# Substitutions in a minibinder against a DUF1876 domain-containing protein

The target was a DUF1876 domain-containing protein from Rhodoblastus sp.

Target sequence: MALFHMQIVAPDGRDPTECQAELASSRDVWRWIEHVVLRDAHRDGTIRVRDARGDVVVLTGARAARACAIARRTGDALERLAIAV

Starting binder sequence: SSPLSVDAYFNPDGTITIEIKKDGKIVVTLIIKPPNPDFVVMAYRENGRLIIFIRGHKIEELDPKSGVKVEVYVDDDGNVYVEVYVDDDDDQ

In silico complex, binder last:
């Protein structure tokens, strides 16, 4: 388990949001971002995630992350249909 | 060798700066210009190499210092991978 810090900054730089999560590894950071952006469909701006050492592990646009999260869920559903056939 | 560290921040002009440091000194600077808002930058480590994954934009500047090796390749989807590692034979 490792501690990660997320900062979300609106496009105008106002009202930054900061939160933390304990994740199994850095490989889980992207799924954490997806969870966040799917819960806030109107979120725009920039997401930056740092590990406990302070190293940036992800920098992304909130809209890009949301689009990727939606595309991934669609692809997962299609793969399940292909396996079931 | 000391591990490489990564910082990344958004510039007011819409570009992104990625700084890779060793022993507190910048050894690689990347400047990238993402299409707004469709960008992803990730930094992770694999096999002793730092990998910067870049989607949705092109590298504007890449400024490696001596003592590090940088390799760049692009996959079939147009994603850019920047691999950074310390050359132990040159790190005297």
């Amino acid at each position: 388990m490792a501690l990660f810090h997320m900062q979300i900054v609106a496009p105008d730089g106002r009202d930054p949001t900061e939160c933390q999560a304990e994740l199994a590894s850095s490989r889980d950071v992207w799924r954490w971002i997806e969870h966040v952006v799917l819960r806030d469909a109107h979120r725009d701006g920039t997401i930056r995630v740092r590990d406990a050492r302070g190293d940036v592990v992800v920098l992304t646009g909130a809209r890009a992350a949301r689009a990727c999260a939606i595309a991934r869920r669609t692809g997962d559903a299609l793969e399940r249909l292909a396996i079931a056939v | 060798s000391s591990p490489l560290s990564v910082d990344a921040y958004f510039n007011p002009d819409g570009t992104i700066t990625i700084e890779i440091k060793k022993d507190g000194k910048i050894v690689v600077t990347l400047i990238i210009k993402p299409p707004n808002p469709d960008f992803v930058v990730m930094a992770y480590r694999e096999n002793g190499r730092l990998i910067i994954f870049i989607r949705g934009h092109k590298i504007e500047e890449l400024d490696p210092k001596s003592g590090v090796k940088v390799e760049v390749y692009v996959d079939d989807d147009g994603n850019v991978y920047v691999e950074v590692y310390v050359d132990d034979d040159d790190d005297q």

All structures, and all judgments of whether binding rose, fell or held, came from computation rather than measurement.

## 1. Position 8

Changing binder alanine 8 to leucine was expected to reduce affinity. Ala8, in the first strand, had hydrogen-bonded to target Arg48 through its backbone and rested against target Val56. The variant could not be placed with confidence, perhaps because leucine crowded a space suited to a methyl group. The starting design remained the parent sequence, the running best on which each variant was built and against which it was judged.

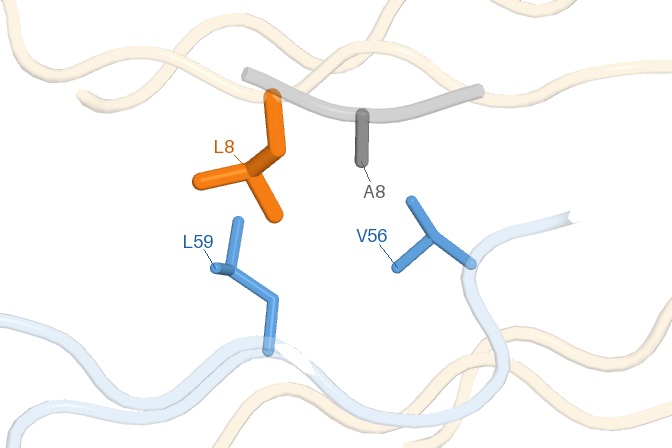
Alanine 8 to leucine, with the old side chain in gray, the new one in orange and target Val56 and Leu59 in blue. Each close-up shows one of several predicted models, with close polar atoms joined by dashes; the text goes by what most predictions agree on, which may be fewer bonds.

## 2. Position 45

The substitution of arginine 45 to aspartate was expected to hurt binding severely. In the binder's fourth strand, Arg45 had formed a salt bridge with target Asp55 while lying near the like-charged target Arg53. No reliable pose emerged for the variant, and repulsion between the new carboxylate and Asp55 was a plausible cause.

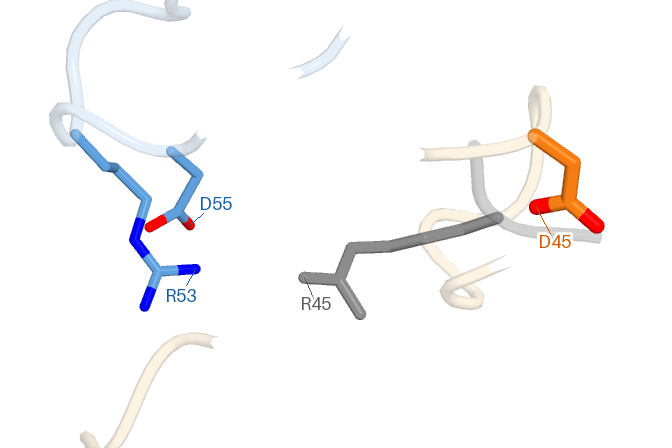
Arginine 45 to aspartate, beside target Arg53 and Asp55.

## 3. Positions 7 and 9

Aspartate 7 to glutamine, combined with tyrosine 9 to proline, was expected to lower affinity. In the first strand, Asp7 had paired with target Arg50, while Tyr9 only grazed target Arg48 and Leu59. Glutamine cannot form that salt bridge and proline tends to disrupt strands, so either could have left the complex as uncertain as it was.

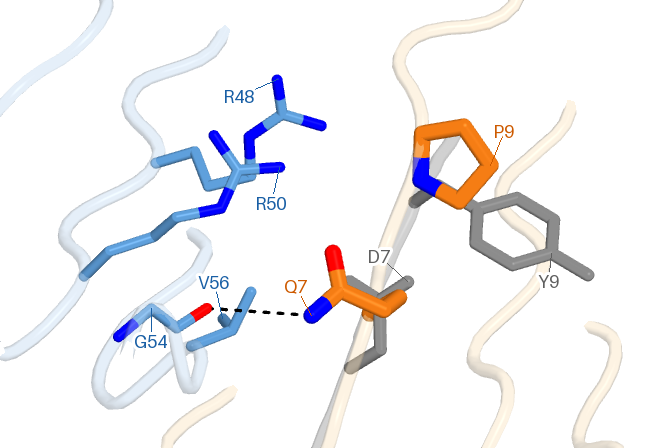
Aspartate 7 to glutamine and tyrosine 9 to proline, with target Arg48, Arg50, Gly54 and Val56.

## 4. Position 43

With alanine 43 changed to tyrosine, weaker binding was expected. Ala43 had joined the fourth strand to target Val57 by backbone hydrogen bonding, and the variant had no dependable pose. A bulky side chain may have been hard to accommodate where the two strands met.

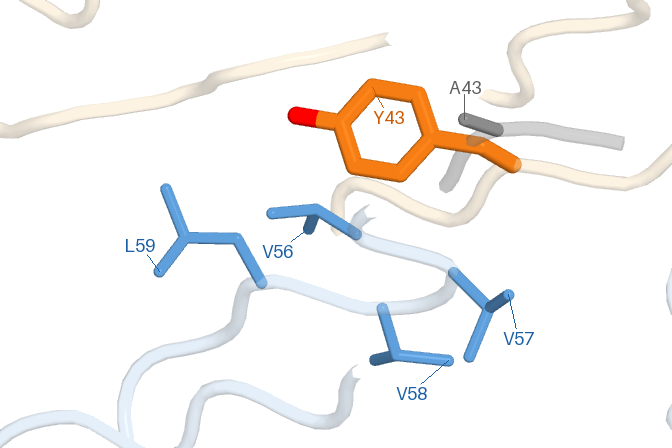
Alanine 43 to tyrosine, alongside target Val56 to Leu59.

## 5. Positions 8 and 40

Alanine 8 to valine and valine 40 to leucine were together expected to reduce affinity sharply. Ala8 had lain against target Val56, and Val40, in the fourth strand, against target Trp30. The variant's placement was unresolved. Crowding at position 8 would agree with the first variant, but a contribution from Leu40 could not be excluded.

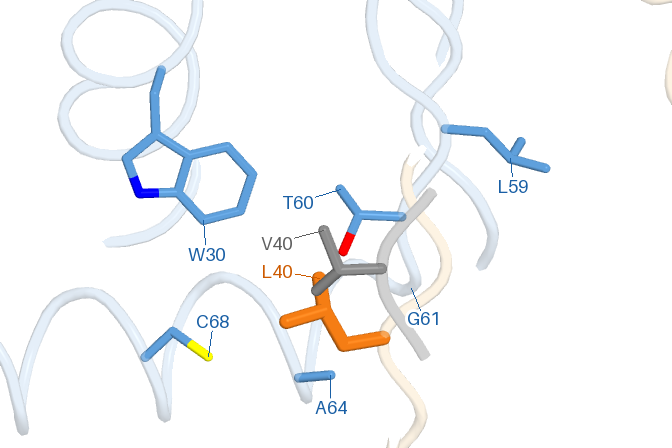
Valine 40 to leucine, near target Trp30, Thr60, Ala64 and Cys68.

## 6. Positions 4 and 8

Pairing leucine 4 to methionine with alanine 8 to isoleucine was expected to hurt greatly. Leu4, in a loop, had merely brushed target Arg53 and Asp55, whereas Ala8 sat close against the target. No trustworthy pose was found. The enlargement at position 8 was the likelier cause, although it was not isolated here.

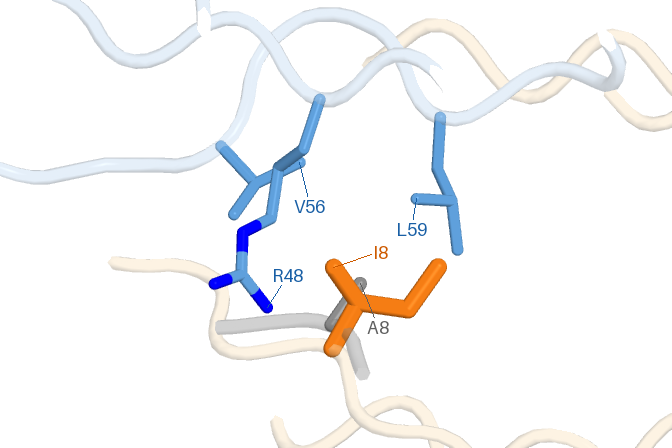
Alanine 8 to isoleucine, with the variant laid onto the earlier design's pose near target Arg48, Val56 and Leu59.

## 7. Positions 38 and 40

Aspartate 38 to alanine with valine 40 to isoleucine was expected to leave affinity about the same. Loop residue 38 still skimmed target Ala64, and Ile40 met target Trp30 as valine had. Isoleucine retains valine's strand-favoring branched shape, which probably preserved the fit. Neither substitution was kept.

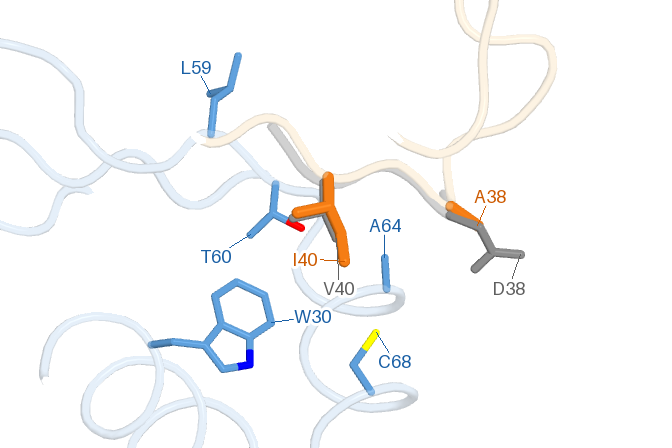
Valine 40 to isoleucine and aspartate 38 to alanine, with target Trp30, Thr60 and Ala64.

## 8. Position 6

A loss of affinity was expected from valine 6 to tyrosine. Val6, in the first strand, had made backbone hydrogen bonds to target Asp55 and Val56, but the variant could not be positioned reliably. Although any side chain leaves these backbone groups in place, a larger one may have disturbed their alignment.

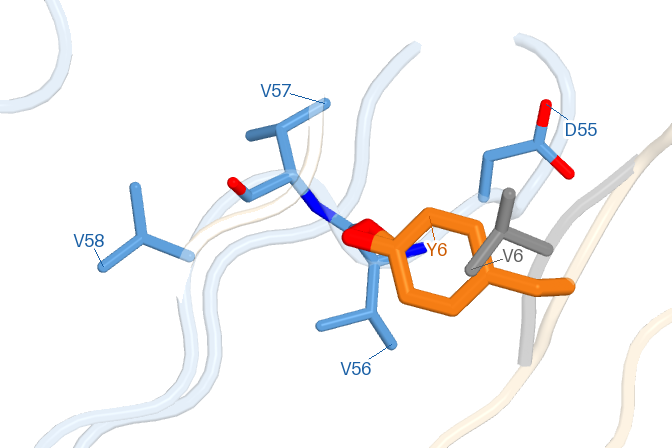
Valine 6 to tyrosine, next to target Asp55 to Val58.

## 9. Positions 40 and 45

Valine 40 to isoleucine together with arginine 45 to alanine was expected neither to help nor to hurt. Ile40 again lay against target Trp30, while Ala45 gave up both the salt bridge to target Asp55 and the proximity to target Arg53. The lost attraction and lost repulsion may have offset each other. The large effect of aspartate here therefore probably reflected the added negative charge more than the missing arginine. The parent sequence was unchanged.

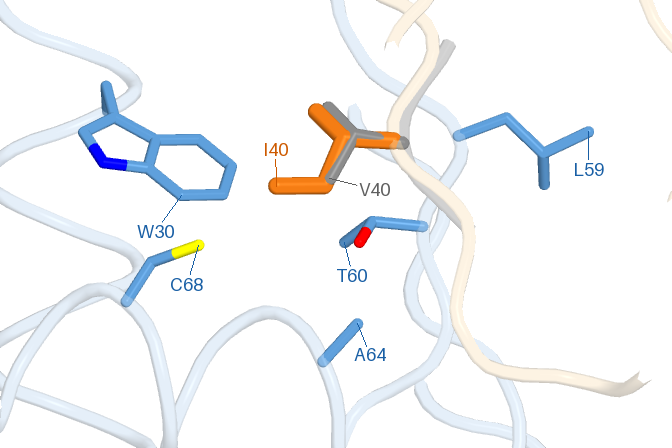
Valine 40 to isoleucine, near target Trp30, Leu59 and Thr60.

## 10. Positions 6 and 37

The variant carrying valine 6 to lysine and proline 37 to phenylalanine was expected to bind more weakly. Val6 had paired its backbone with target Asp55 and Val56, and Pro37, in a loop, had leaned on target Arg63. With no convincing pose, the effects could not be separated, though tyrosine had already suggested sensitivity to size at position 6.

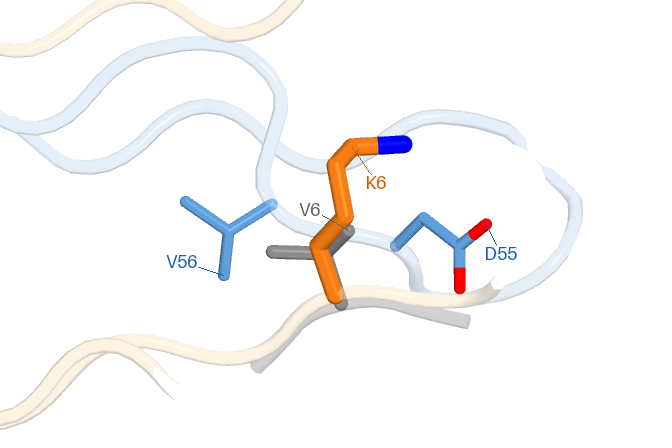
Valine 6 to lysine, beside target Asp55 and Val56.

## 11. Position 37

Proline 37 to asparagine was expected to enhance affinity greatly. The loop residue exchanged its contact with target Arg63 for light contacts with target Asp44, Gly45, Thr46, Gly61 and Ala64. These alone hardly explained so large a gain, but removing the proline ring may have freed the loop to bring a small polar amide toward polar target groups. This variant became the parent sequence.

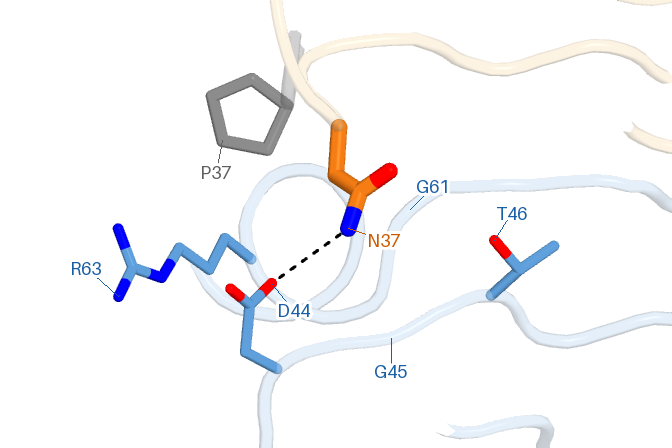
Proline 37 to asparagine, among target Asp44, Gly45, Thr46, Gly61 and Arg63.

## 12. Positions 42 and 43

Methionine 42 to phenylalanine with alanine 43 to arginine was expected to hurt. Phe42 retained methionine's contact with target Val58 and also reached target Val57 and Leu78. Arg43 kept the backbone pairing with target Val57, leaned against that residue, formed a salt bridge with target Asp51 and hydrogen-bonded to the backbone of target Val56. Elsewhere, binder Ile51 met target Leu81 and binder Phe53 met target Ala77 and Leu78, but binder Val6 lost its hydrogen bond to target Asp55. The added bulk may have shifted the binder at a cost that the new contacts did not repay.

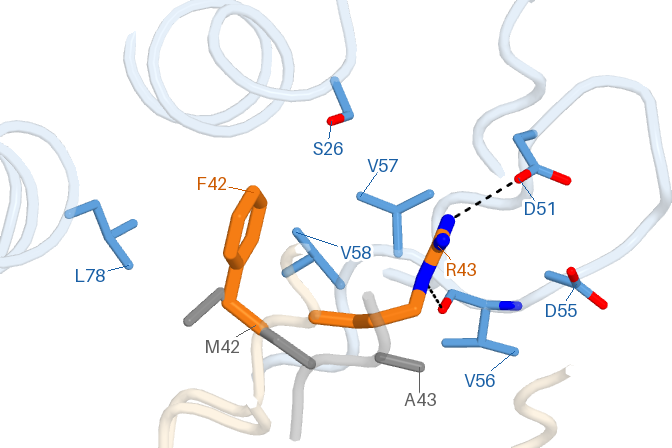
Methionine 42 to phenylalanine and alanine 43 to arginine, with target Asp51, Val56, Val57, Val58 and Leu78.

## 13. Positions 10 and 81

Phenylalanine 10 to leucine and tyrosine 81 to phenylalanine were jointly expected to help. In the first strand, Leu10 kept a faint contact with target Thr46 and added one with target Leu59. In the eighth, Phe81 just reached target Ala84, where tyrosine had made no lasting contact. Better nonpolar fit at the margins was possible, but neither substitution could be credited alone. Both entered the parent sequence.

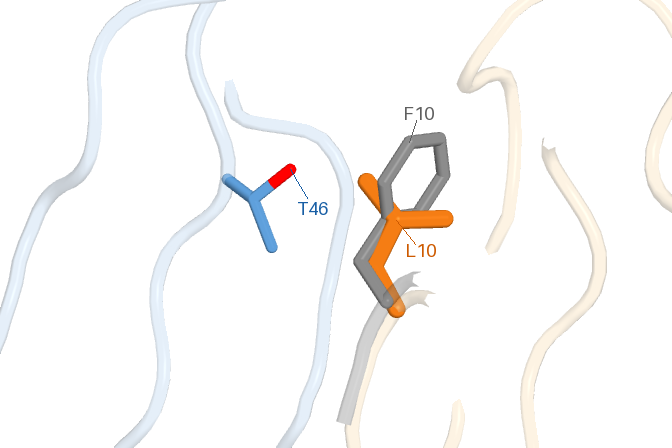
Phenylalanine 10 to leucine, near target Thr46.

## 14. Position 46

No appreciable change in affinity was expected from glutamate 46 to lysine. Neither side chain at this fourth-strand position engaged the target consistently, which probably explained why reversing the charge mattered so little. The variant was not adopted.

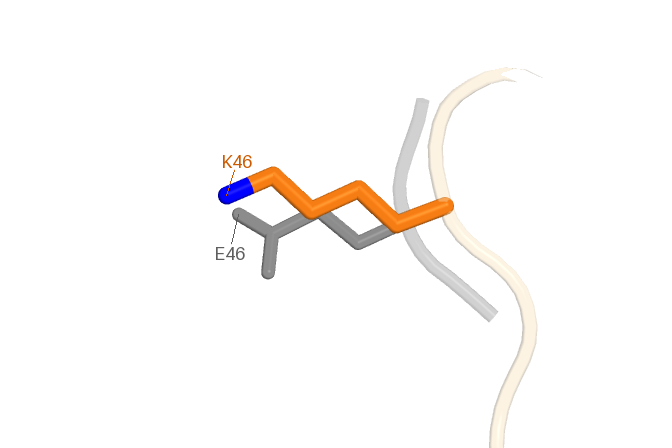
Glutamate 46 to lysine, with no target residue close enough to be drawn.

## 15. Position 38

Aspartate 38 to valine was expected to reduce affinity substantially. Both residues only grazed target Ala64, so the contacts gave no explanation. Alanine had been tolerated here in a double variant, before Asn37 was introduced. Branched valine may have suited the loop's conformation poorly, or aspartate may have become more important beside Asn37.

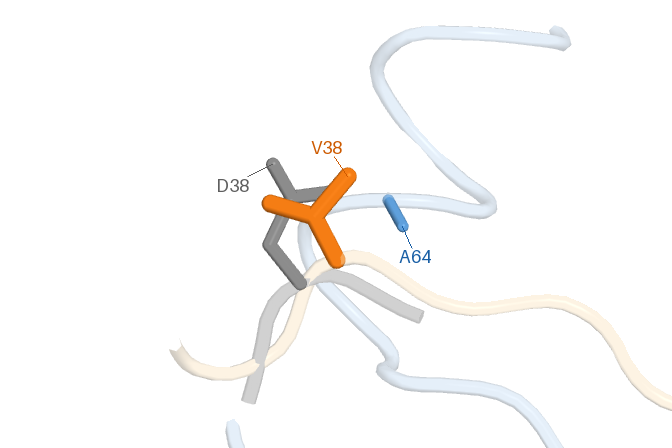
Aspartate 38 to valine, beside target Ala64.

## 16. Positions 38 and 53

A steep fall in affinity was expected when aspartate 38 to glutamate accompanied phenylalanine 53 to isoleucine. Glu38 retained the glancing contact with target Ala64. In the fifth strand, Phe53 had rested on target Ala84 and Val85, and the smaller isoleucine no longer held either. Lost nonpolar packing was a reasonable explanation, but the valine variant had shown that position 38 could also matter.

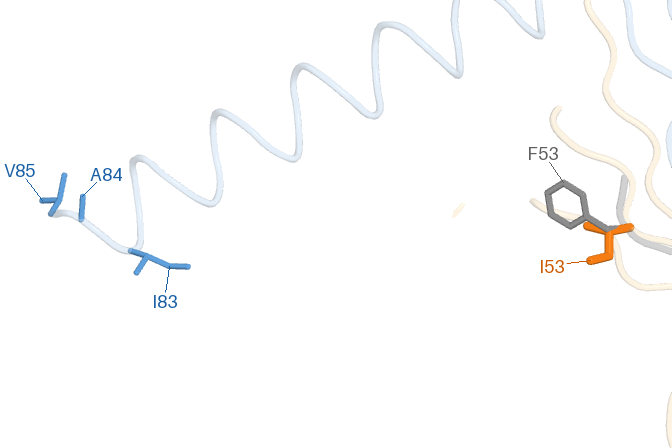
Phenylalanine 53 to isoleucine, near target Ile83, Ala84 and Val85.

## 17. Position 8

Changing alanine 8 to asparagine was expected to hurt badly. In this parent sequence, Ala8 nestled against target Val56 and Leu59 while its backbone bonded to target Arg48. The variant had no credible pose. Asparagine added both size and polarity at a nonpolar site, and the earlier hydrophobic replacements suggested that size alone was a problem.

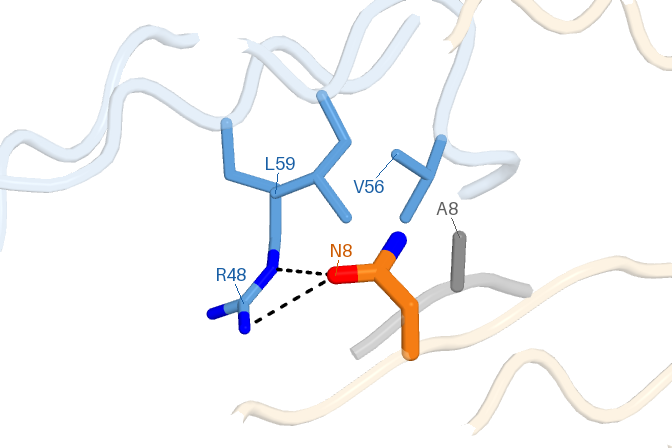
Alanine 8 to asparagine, with target Arg48, Val56 and Leu59.

## 18. Positions 46 and 56

Glutamate 46 to lysine combined with glycine 56 to arginine was expected to enhance affinity. Neither strand position 46 nor loop position 56 made persistent contact with the target, before or after, so the interface did not explain the gain. Lys46 alone had been neutral on the same parent sequence, which pointed to Arg56, acting alone or with it, perhaps through loop conformation or overall charge. Both were carried forward.

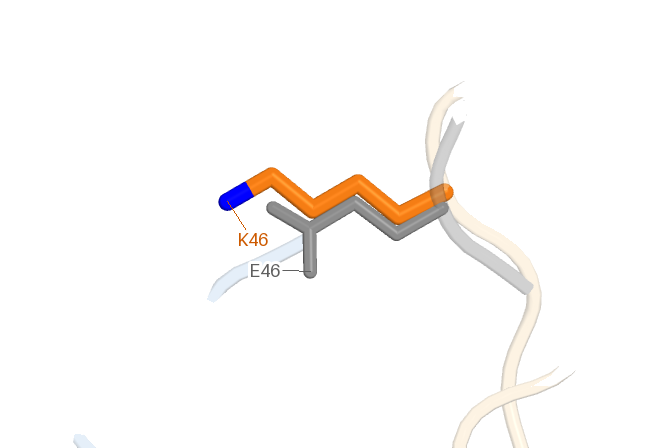
Glutamate 46 to lysine, with no target residue near enough to appear.

## 19. Position 62

Leucine 62 to glutamate was expected to weaken binding. This sixth-strand position had no stable target contact in either form. Exchanging a hydrophobic side chain for a charged one may have unsettled the binder's own fold, but the contacts offered no evidence for this. The parent sequence was retained.

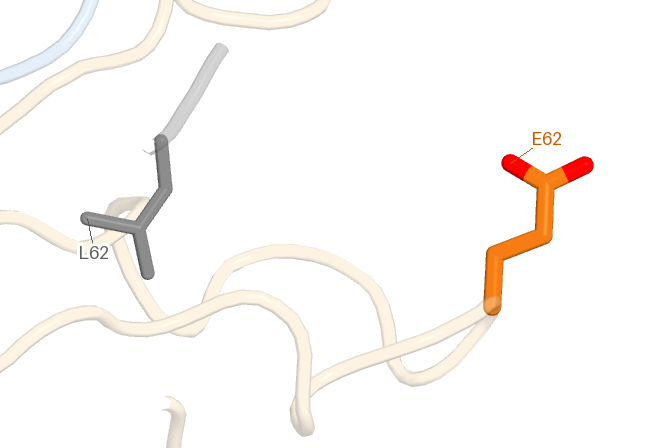
Leucine 62 to glutamate, with the old binder laid onto the new pose and no target residue close enough to be drawn.

## The final design and the target's preferences

The best design was variant 18, which carried Leu10, Asn37, Lys46, Arg56 and Phe81. Its interface was modelled with confidence, and it was expected to bind far better than the starting design.

Final binder sequence: SSPLSVDAYLNPDGTITIEIKKDGKIVVTLIIKPPNNDFVVMAYRKNGRLIIFIRRHKIEELDPKSGVKVEVYVDDDGNVFVEVYVDDDDDQ

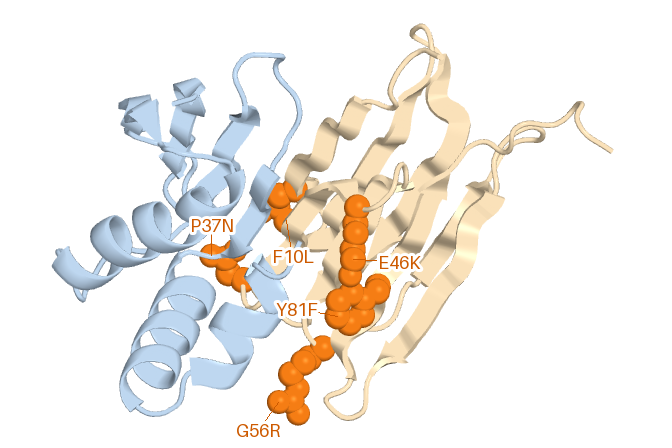
The final complex, with the target in pale blue, the binder in pale orange and the side chains that differ from the start as orange spheres.

The predictions favored an interface built on backbone pairing. Binder Phe39, Val41 and Ala43 hydrogen-bonded to target Gly61, Leu59 and Val57, respectively, while binder Val6 paired with target Val56. Compact side chains were preferred along these strands: valine at 6 and alanine at 8 and 43.

Nonpolar contacts surrounded this pairing. Binder Ala8, Ile16 and Phe39 met target Leu59, and binder Val40 and Met42 met target Trp30, with isoleucine apparently acceptable at 40. Binder Tyr44 reached target Val85, Phe53 reached target Leu81, and Arg55 lay against target Cys68, although none of these three was varied alone.

Among polar positions, the clearest predicted gain came from binder Asn37, which in the final model hydrogen-bonded to target Thr46 and the backbone of target Gly45. Binder Asp7 and Arg45 formed salt bridges with target Arg50 and Asp55, respectively, though the latter appeared dispensable. The predictions favored keeping binder Asp38 and Leu62 despite their slight or absent target contacts, and argued against added bulk at 6, 8 and 43, valine at 38 and a negative charge at 45.